Mutating a minibinder against a betaproteobacterial SH3b domain-containing protein

A strand edge needs backbone hydrogen bonds, the nonpolar side chains beside it need cover from water, and the surrounding charges need compatible neighbours. This site on an SH3b domain-containing protein from Betaproteobacteria poses all three problems to a 68-residue minibinder. All structures and outcomes here are computed predictions, untested by experiment.

Target sequence: MRVARPAAPGGARTTHGATQRRTAVTPALGAGVGGWAAKLAAVLWGLTLLAAPAWALEFRSVAGDGAVLFDAPSLKARPLYLIARGTPVEAVVSLEGWVKVRDASGELAWIERKALAEKRMLIVTARVAAVRVQADTGAPLAFEAEKDVLLELVEAGPPGWARVRHRDGQAGFVRVDQVWGL

Starting binder sequence: MLKFLVSKYPEVLEKGLSPEVLKIFREIQKEYDELEKKEGPEEAEKYIEKLKKKFDKSMEKLVKKINQ

The two are predicted to dock like this:
Amino acid sequence: MRVARPAAPGGARTTHGATQRRTAVTPALGAGVGGWAAKLAAVLWGLTLLAAPAWALEFRSVAGDGAVLFDAPSLKARPLYLIARGTPVEAVVSLEGWVKVRDASGELAWIERKALAEKRMLIVTARVAAVRVQADTGAPLAFEAEKDVLLELVEAGPPGWARVRHRDGQAGFVRVDQVWGL
Amino acid sequence: MLKFLVSKYPEVLEKGLSPEVLKIFREIQKEYDELEKKEGPEEAEKYIEKLKKKFDKSMEKLVKKINQ
């Protein structure tokens, strides 16, 4: 007496199912991948919008030994200030040959484009900035920097901190609320 | 960092930042930086008014030279 076992051929159905309709028709997800793809597209668009703060990419510094700030985008305009090498500025408006910049005091002026470098610089806004050996308020001081001292931005630190270097070679971590140029 | 008011000197800045103005600025910046290193920023800040007067005097010389 033989025992008939139904159904070893599940493999044939699996093969046909896999070939046939994983992509187009069988998914009750409606328009195929539309649901999760639309959510991913919305997230990616939202992330793109959040990840592109236009003004954060516009920090520059004074190139060369110094630069003149003007009240209009012309060498014939009224000069206002002479500012030092490495002074950080925020580019607000860009024209041919000229950039309207904001400084740490919030003042607006025009500077020649050729007077700007992409080197990231910070200026101390606190009376005394504590620059520490580690990104922690309990860490030892590496050095102190008074108001208006210029610091190179070496890299972003942990949240609330920046890694900086003074022109004399001293380096460490400063609180972002003690500087301007981020 | 030094920031100098230059609105009184349009003649010497008409063609942008000249070598003569740069020389004046570099010398004053060097004097400030040396004082800052030696005495610290508080003492250097007290000296800023003297440096501004030096800058203005040198710029006034340039204006007179141009007007001759």

Each design is made from the template, meaning the best binder so far, and compared with it. The starting binder is the template until a design improves on it. Mutations are always in the binder.

Phe4 to Ala is evaluated for its effect on binding, and the prediction is strongly unfavorable. Phe4 sits in the binder's strand and forms a backbone hydrogen bond with target Leu82, whereas the mutant cannot be placed reliably. Alanine can make the same bond, so the cause may be its small size or lower preference for strands.

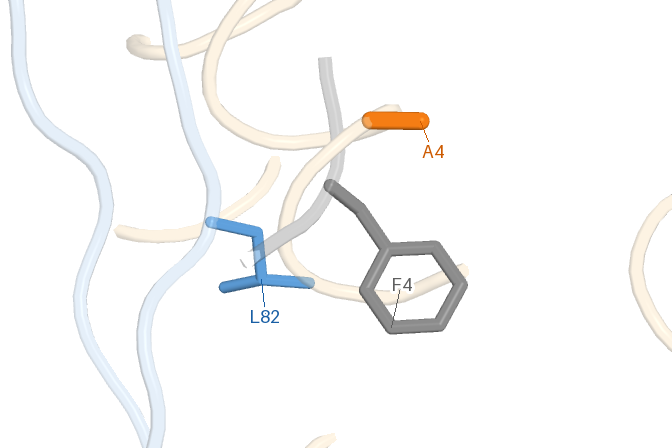
Phe4 to Ala beside target Leu82, overlaid on the template's pose, with the old side chain gray, the new one orange and the target blue. Each close-up shows one of several predicted models, with close polar atoms joined by dashes; a bond that most other predictions lack is treated as absent in the text.

Relative to the template, Phe4 to Leu with Phe55 to Glu makes the predicted interaction much weaker. Phe55, in the third helix, rests against the same target Leu82 that pairs with Phe4, and the double mutant has no dependable binding mode. A carboxylate beside leucine is plausibly costly, but the two effects cannot be separated.

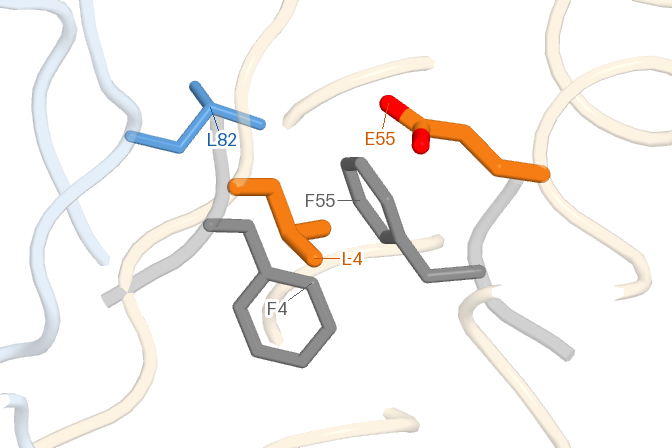
Phe4 to Leu and Phe55 to Glu, with target Leu82.

The read on Phe4 to Ile is probably no real difference in predicted affinity. The backbone hydrogen bond to target Leu82 survives, suggesting that a branched, strand-favoring side chain can stand in for the ring. The template keeps Phe4.

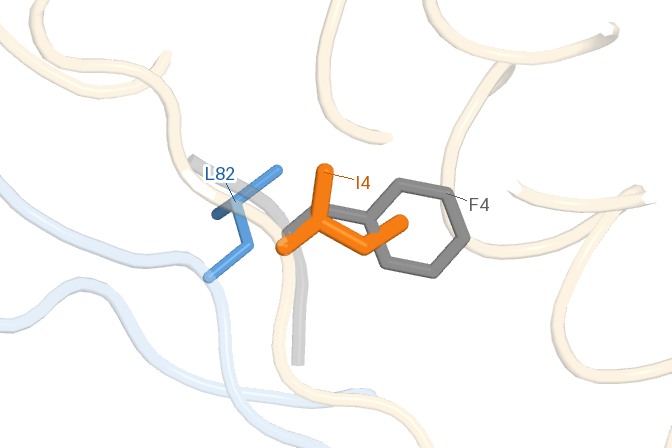
Phe4 to Ile, with target Leu82.

The takeaway for Ser7 to Lys is that modelled binding deteriorates sharply. Ser7, in the loop after the strand, only grazes target Arg78, Pro79 and Leu80, yet with lysine the binder's placement becomes uncertain. A long cation may crowd this spot or be repelled by Arg78.

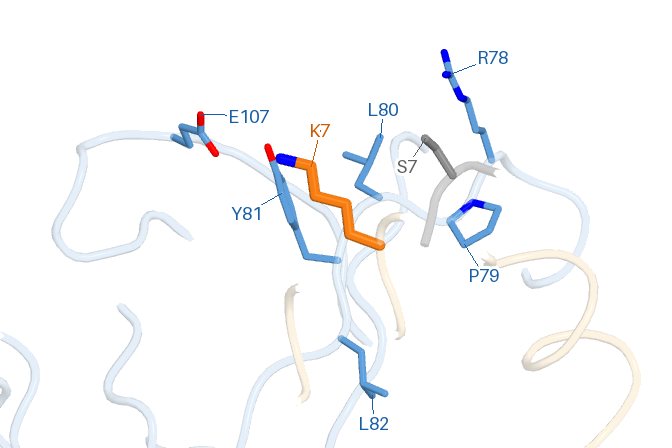
Ser7 to Lys on the template's pose, with target Arg78 through Leu82 and Glu107.

Once Leu17 to Val is introduced, the predicted interaction weakens. This loop residue keeps its contact with target Val68 but trades target Leu82 for Pro79, perhaps because valine has less reach. New contacts from binder Val6 and Ser7 to target Leu82, Leu80 and Arg78 do not make up the difference.

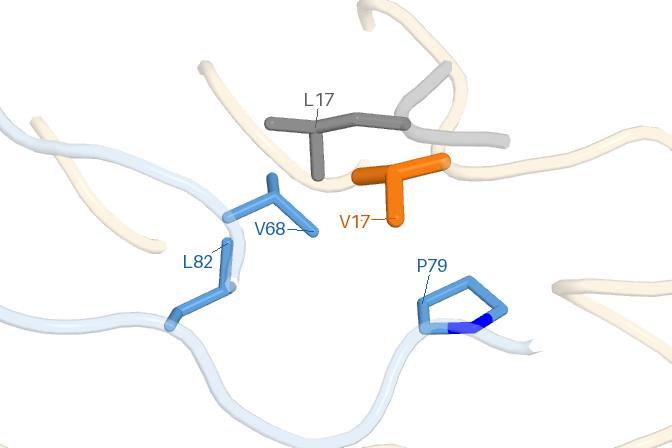
Leu17 to Val with target Val68, Pro79 and Leu82, the template overlaid on the new pose.

Lys3 to His is assessed, and the computed call on binding is strongly unfavorable. From the strand, Lys3 lies against target Tyr81 and Ile83 and forms salt bridges with target Asp103 and Glu107. Histidine yields no trustworthy complex, probably because a shorter, mostly neutral side chain cannot replace those ion pairs.

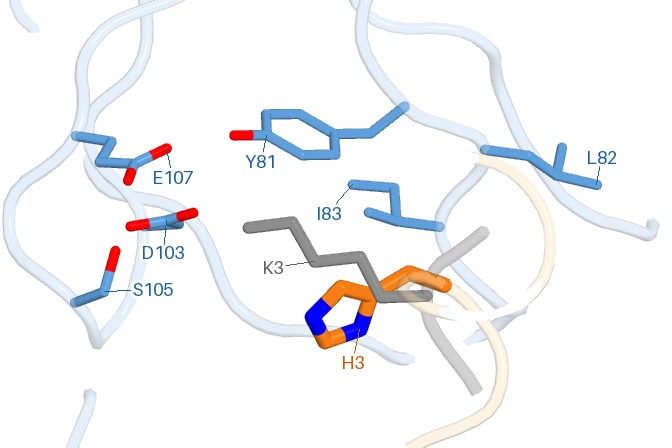
Lys3 to His, with target residues including Tyr81, Ile83, Asp103 and Glu107.

Relative to the template, Phe55 to Met makes the modelled interaction far weaker. The ring that meets target Leu82 is gone, and no well-defined pose remains. Since methionine is also nonpolar, the ring's shape or rigidity seems to matter, either at the interface or within the binder's fold.

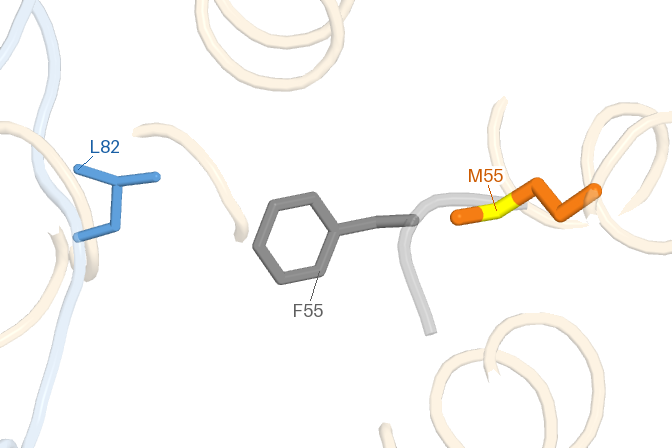
Phe55 to Met on the template's pose, with target Leu82.

The read on Phe4 to Asn is probably a large loss in predicted affinity. The pairing with target Leu82 gives way to an uncertain arrangement. Taken with alanine and isoleucine, this suggests that the position needs nonpolar bulk suited to a strand, even though its hydrogen bond comes from the backbone.

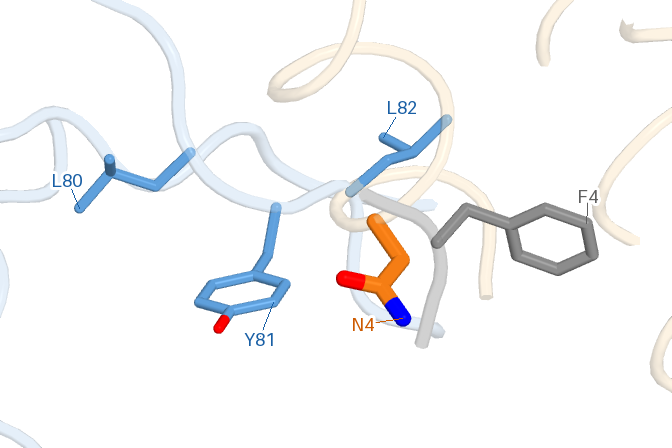
Phe4 to Asn on the template's pose, with target Leu80, Tyr81 and Leu82.

For Leu17 to Tyr, the takeaway is that predicted binding deteriorates. Leucine touches target Val68 and Leu82, while tyrosine finds no lasting partner, although binder Gln29 picks up target Asp65, Ala84 and Arg85. With smaller valine also worse, this position appears to prefer leucine's size and shape.

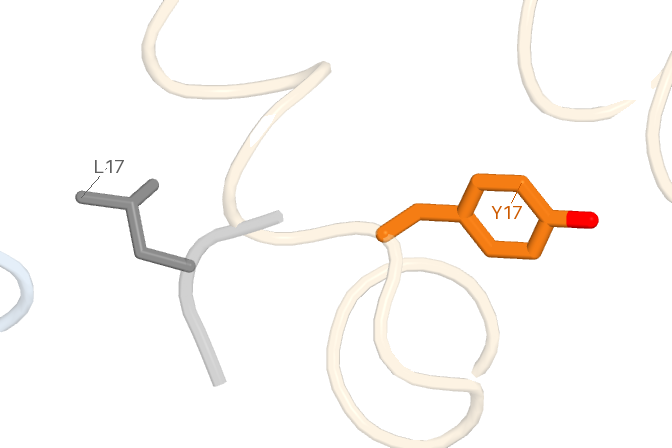
Leu17 to Tyr, the template overlaid on the new pose, with no target residue near enough to draw.

Once Gly16 to His is introduced, the modelled interaction weakens greatly. Gly16 just brushes target Leu75, and the mutant has no reliable position on the target. So light a contact explains little, though the loop may need glycine's small size or backbone freedom.

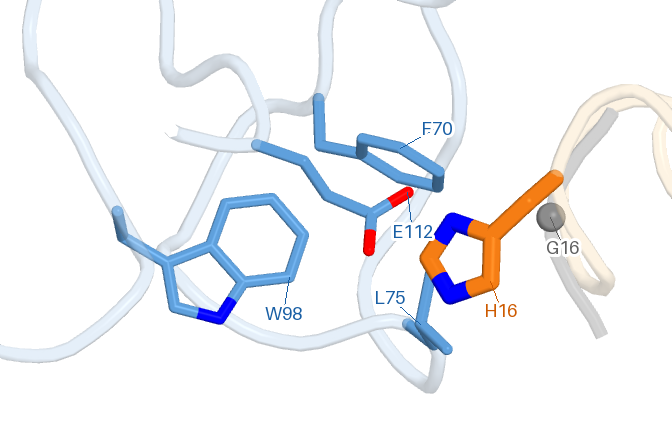
Gly16 to His on the template's pose, with target Phe70, Leu75, Trp98 and Glu112.

Lys3 to Ile is evaluated, and its predicted effect on binding is highly unfavorable. Isoleucine could in principle cover target Tyr81 and Ile83, but it offers no charge to target Asp103 and Glu107, and no convincing complex emerges. Like histidine, it points to a need for lysine's reach and charge.

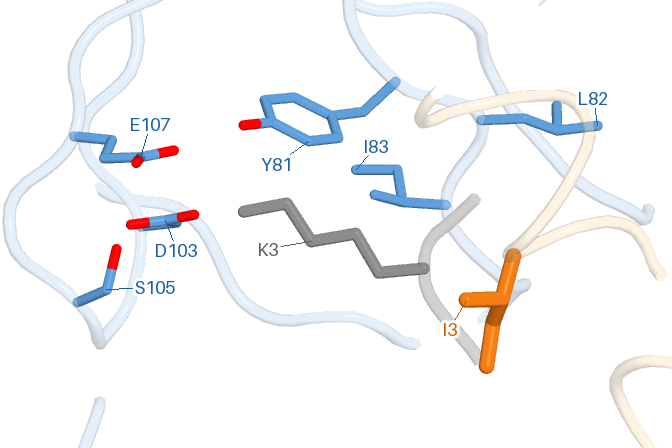
Lys3 to Ile on the template's pose, with target residues including Tyr81, Ile83, Asp103 and Glu107.

Relative to the template, Asp33 to Glu makes the predicted interaction stronger. Asp33, in the second helix, lies against target Arg167 and forms a salt bridge with it. Glutamate keeps both interactions and adds a salt bridge to target Arg85, presumably because its extra methylene brings both arginines within reach. This design becomes the template.

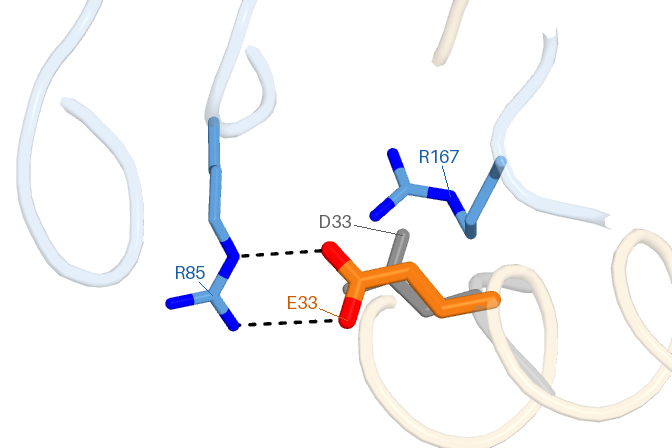
Asp33 to Glu with target Arg85 and Arg167, the earlier binder overlaid on the new pose.

The read on Leu22 to Met is probably no real change in computed affinity. Leu22, in the second helix, has no consistent target contact, while methionine reaches target Gly66 and Leu82. Binder Ser7 gains a hydrogen bond to target Arg78, but binder Leu17 loses target Val68 and Leu82, so the changes may cancel. The template keeps Leu22.

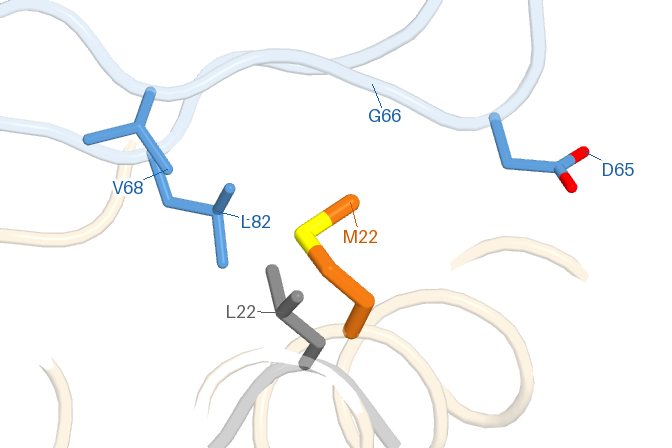
Leu22 to Met, with target Asp65, Gly66, Val68 and Leu82.

The takeaway for Phe25 to Ile together with Glu42 to Leu is that predicted binding improves. In the template's second helix, Phe25 touches target Gly66, Leu82 and Ala84, whereas isoleucine touches Asp65 and Leu82. Loop residue Glu42 only skims target Glu144 and Glu146, whereas leucine settles against Glu144 and Ala145, plausibly replacing charge repulsion with packing.

Elsewhere, binder Leu2, Phe4 and Gln29 gain contacts with target Ala84, Leu82 and Asp65, respectively. Binder Met1 leaves target Leu150, binder Leu17 leaves target Leu82, and binder Arg26 loses its salt bridge to target Asp65. Neither mutation can be credited alone, and both join Glu33 in the template.

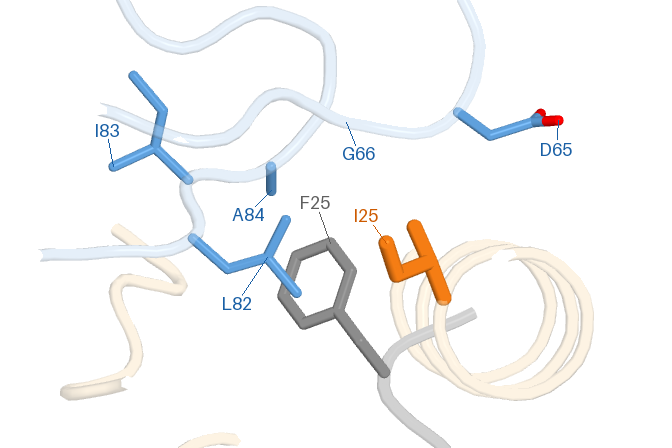
Phe25 to Ile, with target Asp65, Gly66, Leu82, Ile83 and Ala84.

Once Phe4 to Ile is introduced into this template, the predicted interaction strengthens. Both residues hydrogen-bond to the backbone of target Leu82 and pack against it, so the local contacts do not explain the gain. It may come from binder Met1 regaining target Leu150 and binder Glu45 no longer sitting close to the like charge of target Glu146, although binder Leu2 and Ile25 lose packing against target Ala84 and Asp65. The mutation is kept, and its earlier neutral result shows how much the surrounding sequence matters.

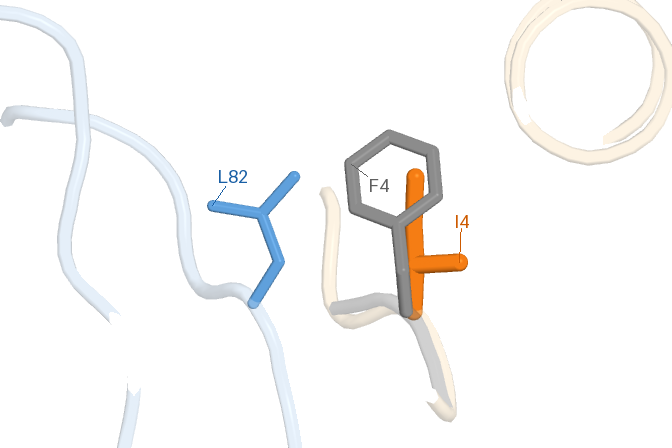
Phe4 to Ile in the updated template, with target Leu82.

Glu36 to Phe is evaluated for its effect on binding, and the prediction is strongly unfavorable. Glu36, in the second helix, rests against target Arg167 and forms a salt bridge with it. Phenylalanine makes only glancing contact with target Leu150, His166 and Arg167, apparently too little to repay the lost ion pair. The template keeps Glu36.

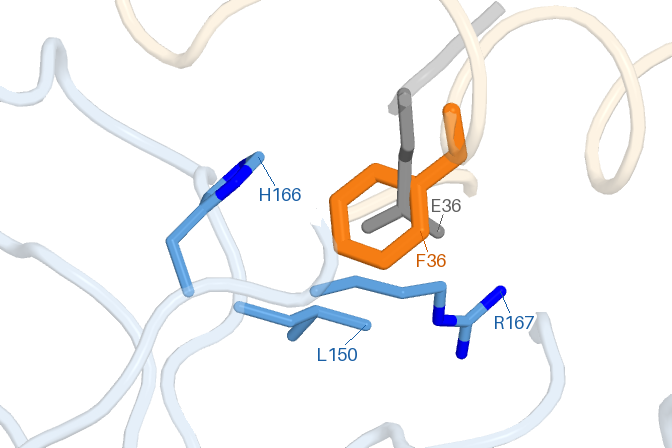
Glu36 to Phe, with target Leu150, His166 and Arg167.

The best design overall carries Phe4 to Ile, Phe25 to Ile, Asp33 to Glu and Glu42 to Leu. It is predicted to bind far better than the starting binder, and its interface is modelled with confidence.

Final binder sequence: MLKILVSKYPEVLEKGLSPEVLKIIREIQKEYEELEKKEGPLEAEKYIEKLKKKFDKSMEKLVKKINQ

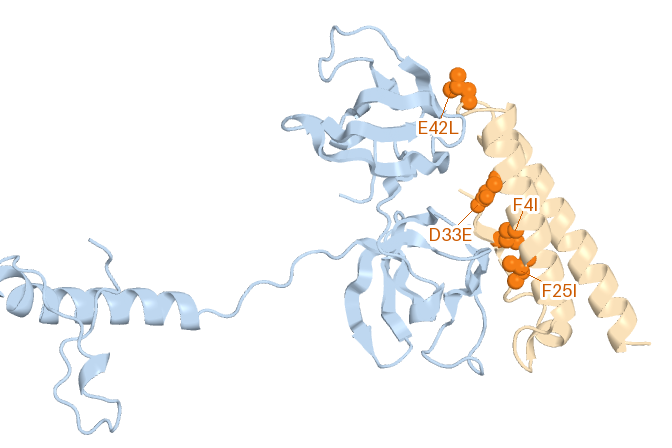
The final complex, with the target pale blue, the binder pale orange and the side chains that differ from the start as orange spheres.

The predictions favor a binder whose strand and adjoining loop pair with the backbone of target Leu80, Leu82 and Ala84. Binder position 4 suits a bulky, nonpolar strand former, with isoleucine preferred in the final context, and position 3 suits lysine, which reaches target Asp103 and Glu107. Around target Leu82 and Val68, the favored binder residues are Phe55 and Leu17. Glutamates at binder positions 33 and 36 match target Arg167, with Glu33 also reaching Arg85, and binder Ile25 and Leu42 are favored as a pair.

The predictions argue against small or polar residues at binder position 4, removing the charge at 3 or 36, giving up the ring at 55, and shrinking or enlarging Leu17. They also favor leaving binder Ser7 and Gly16 small, although only one replacement is examined at each.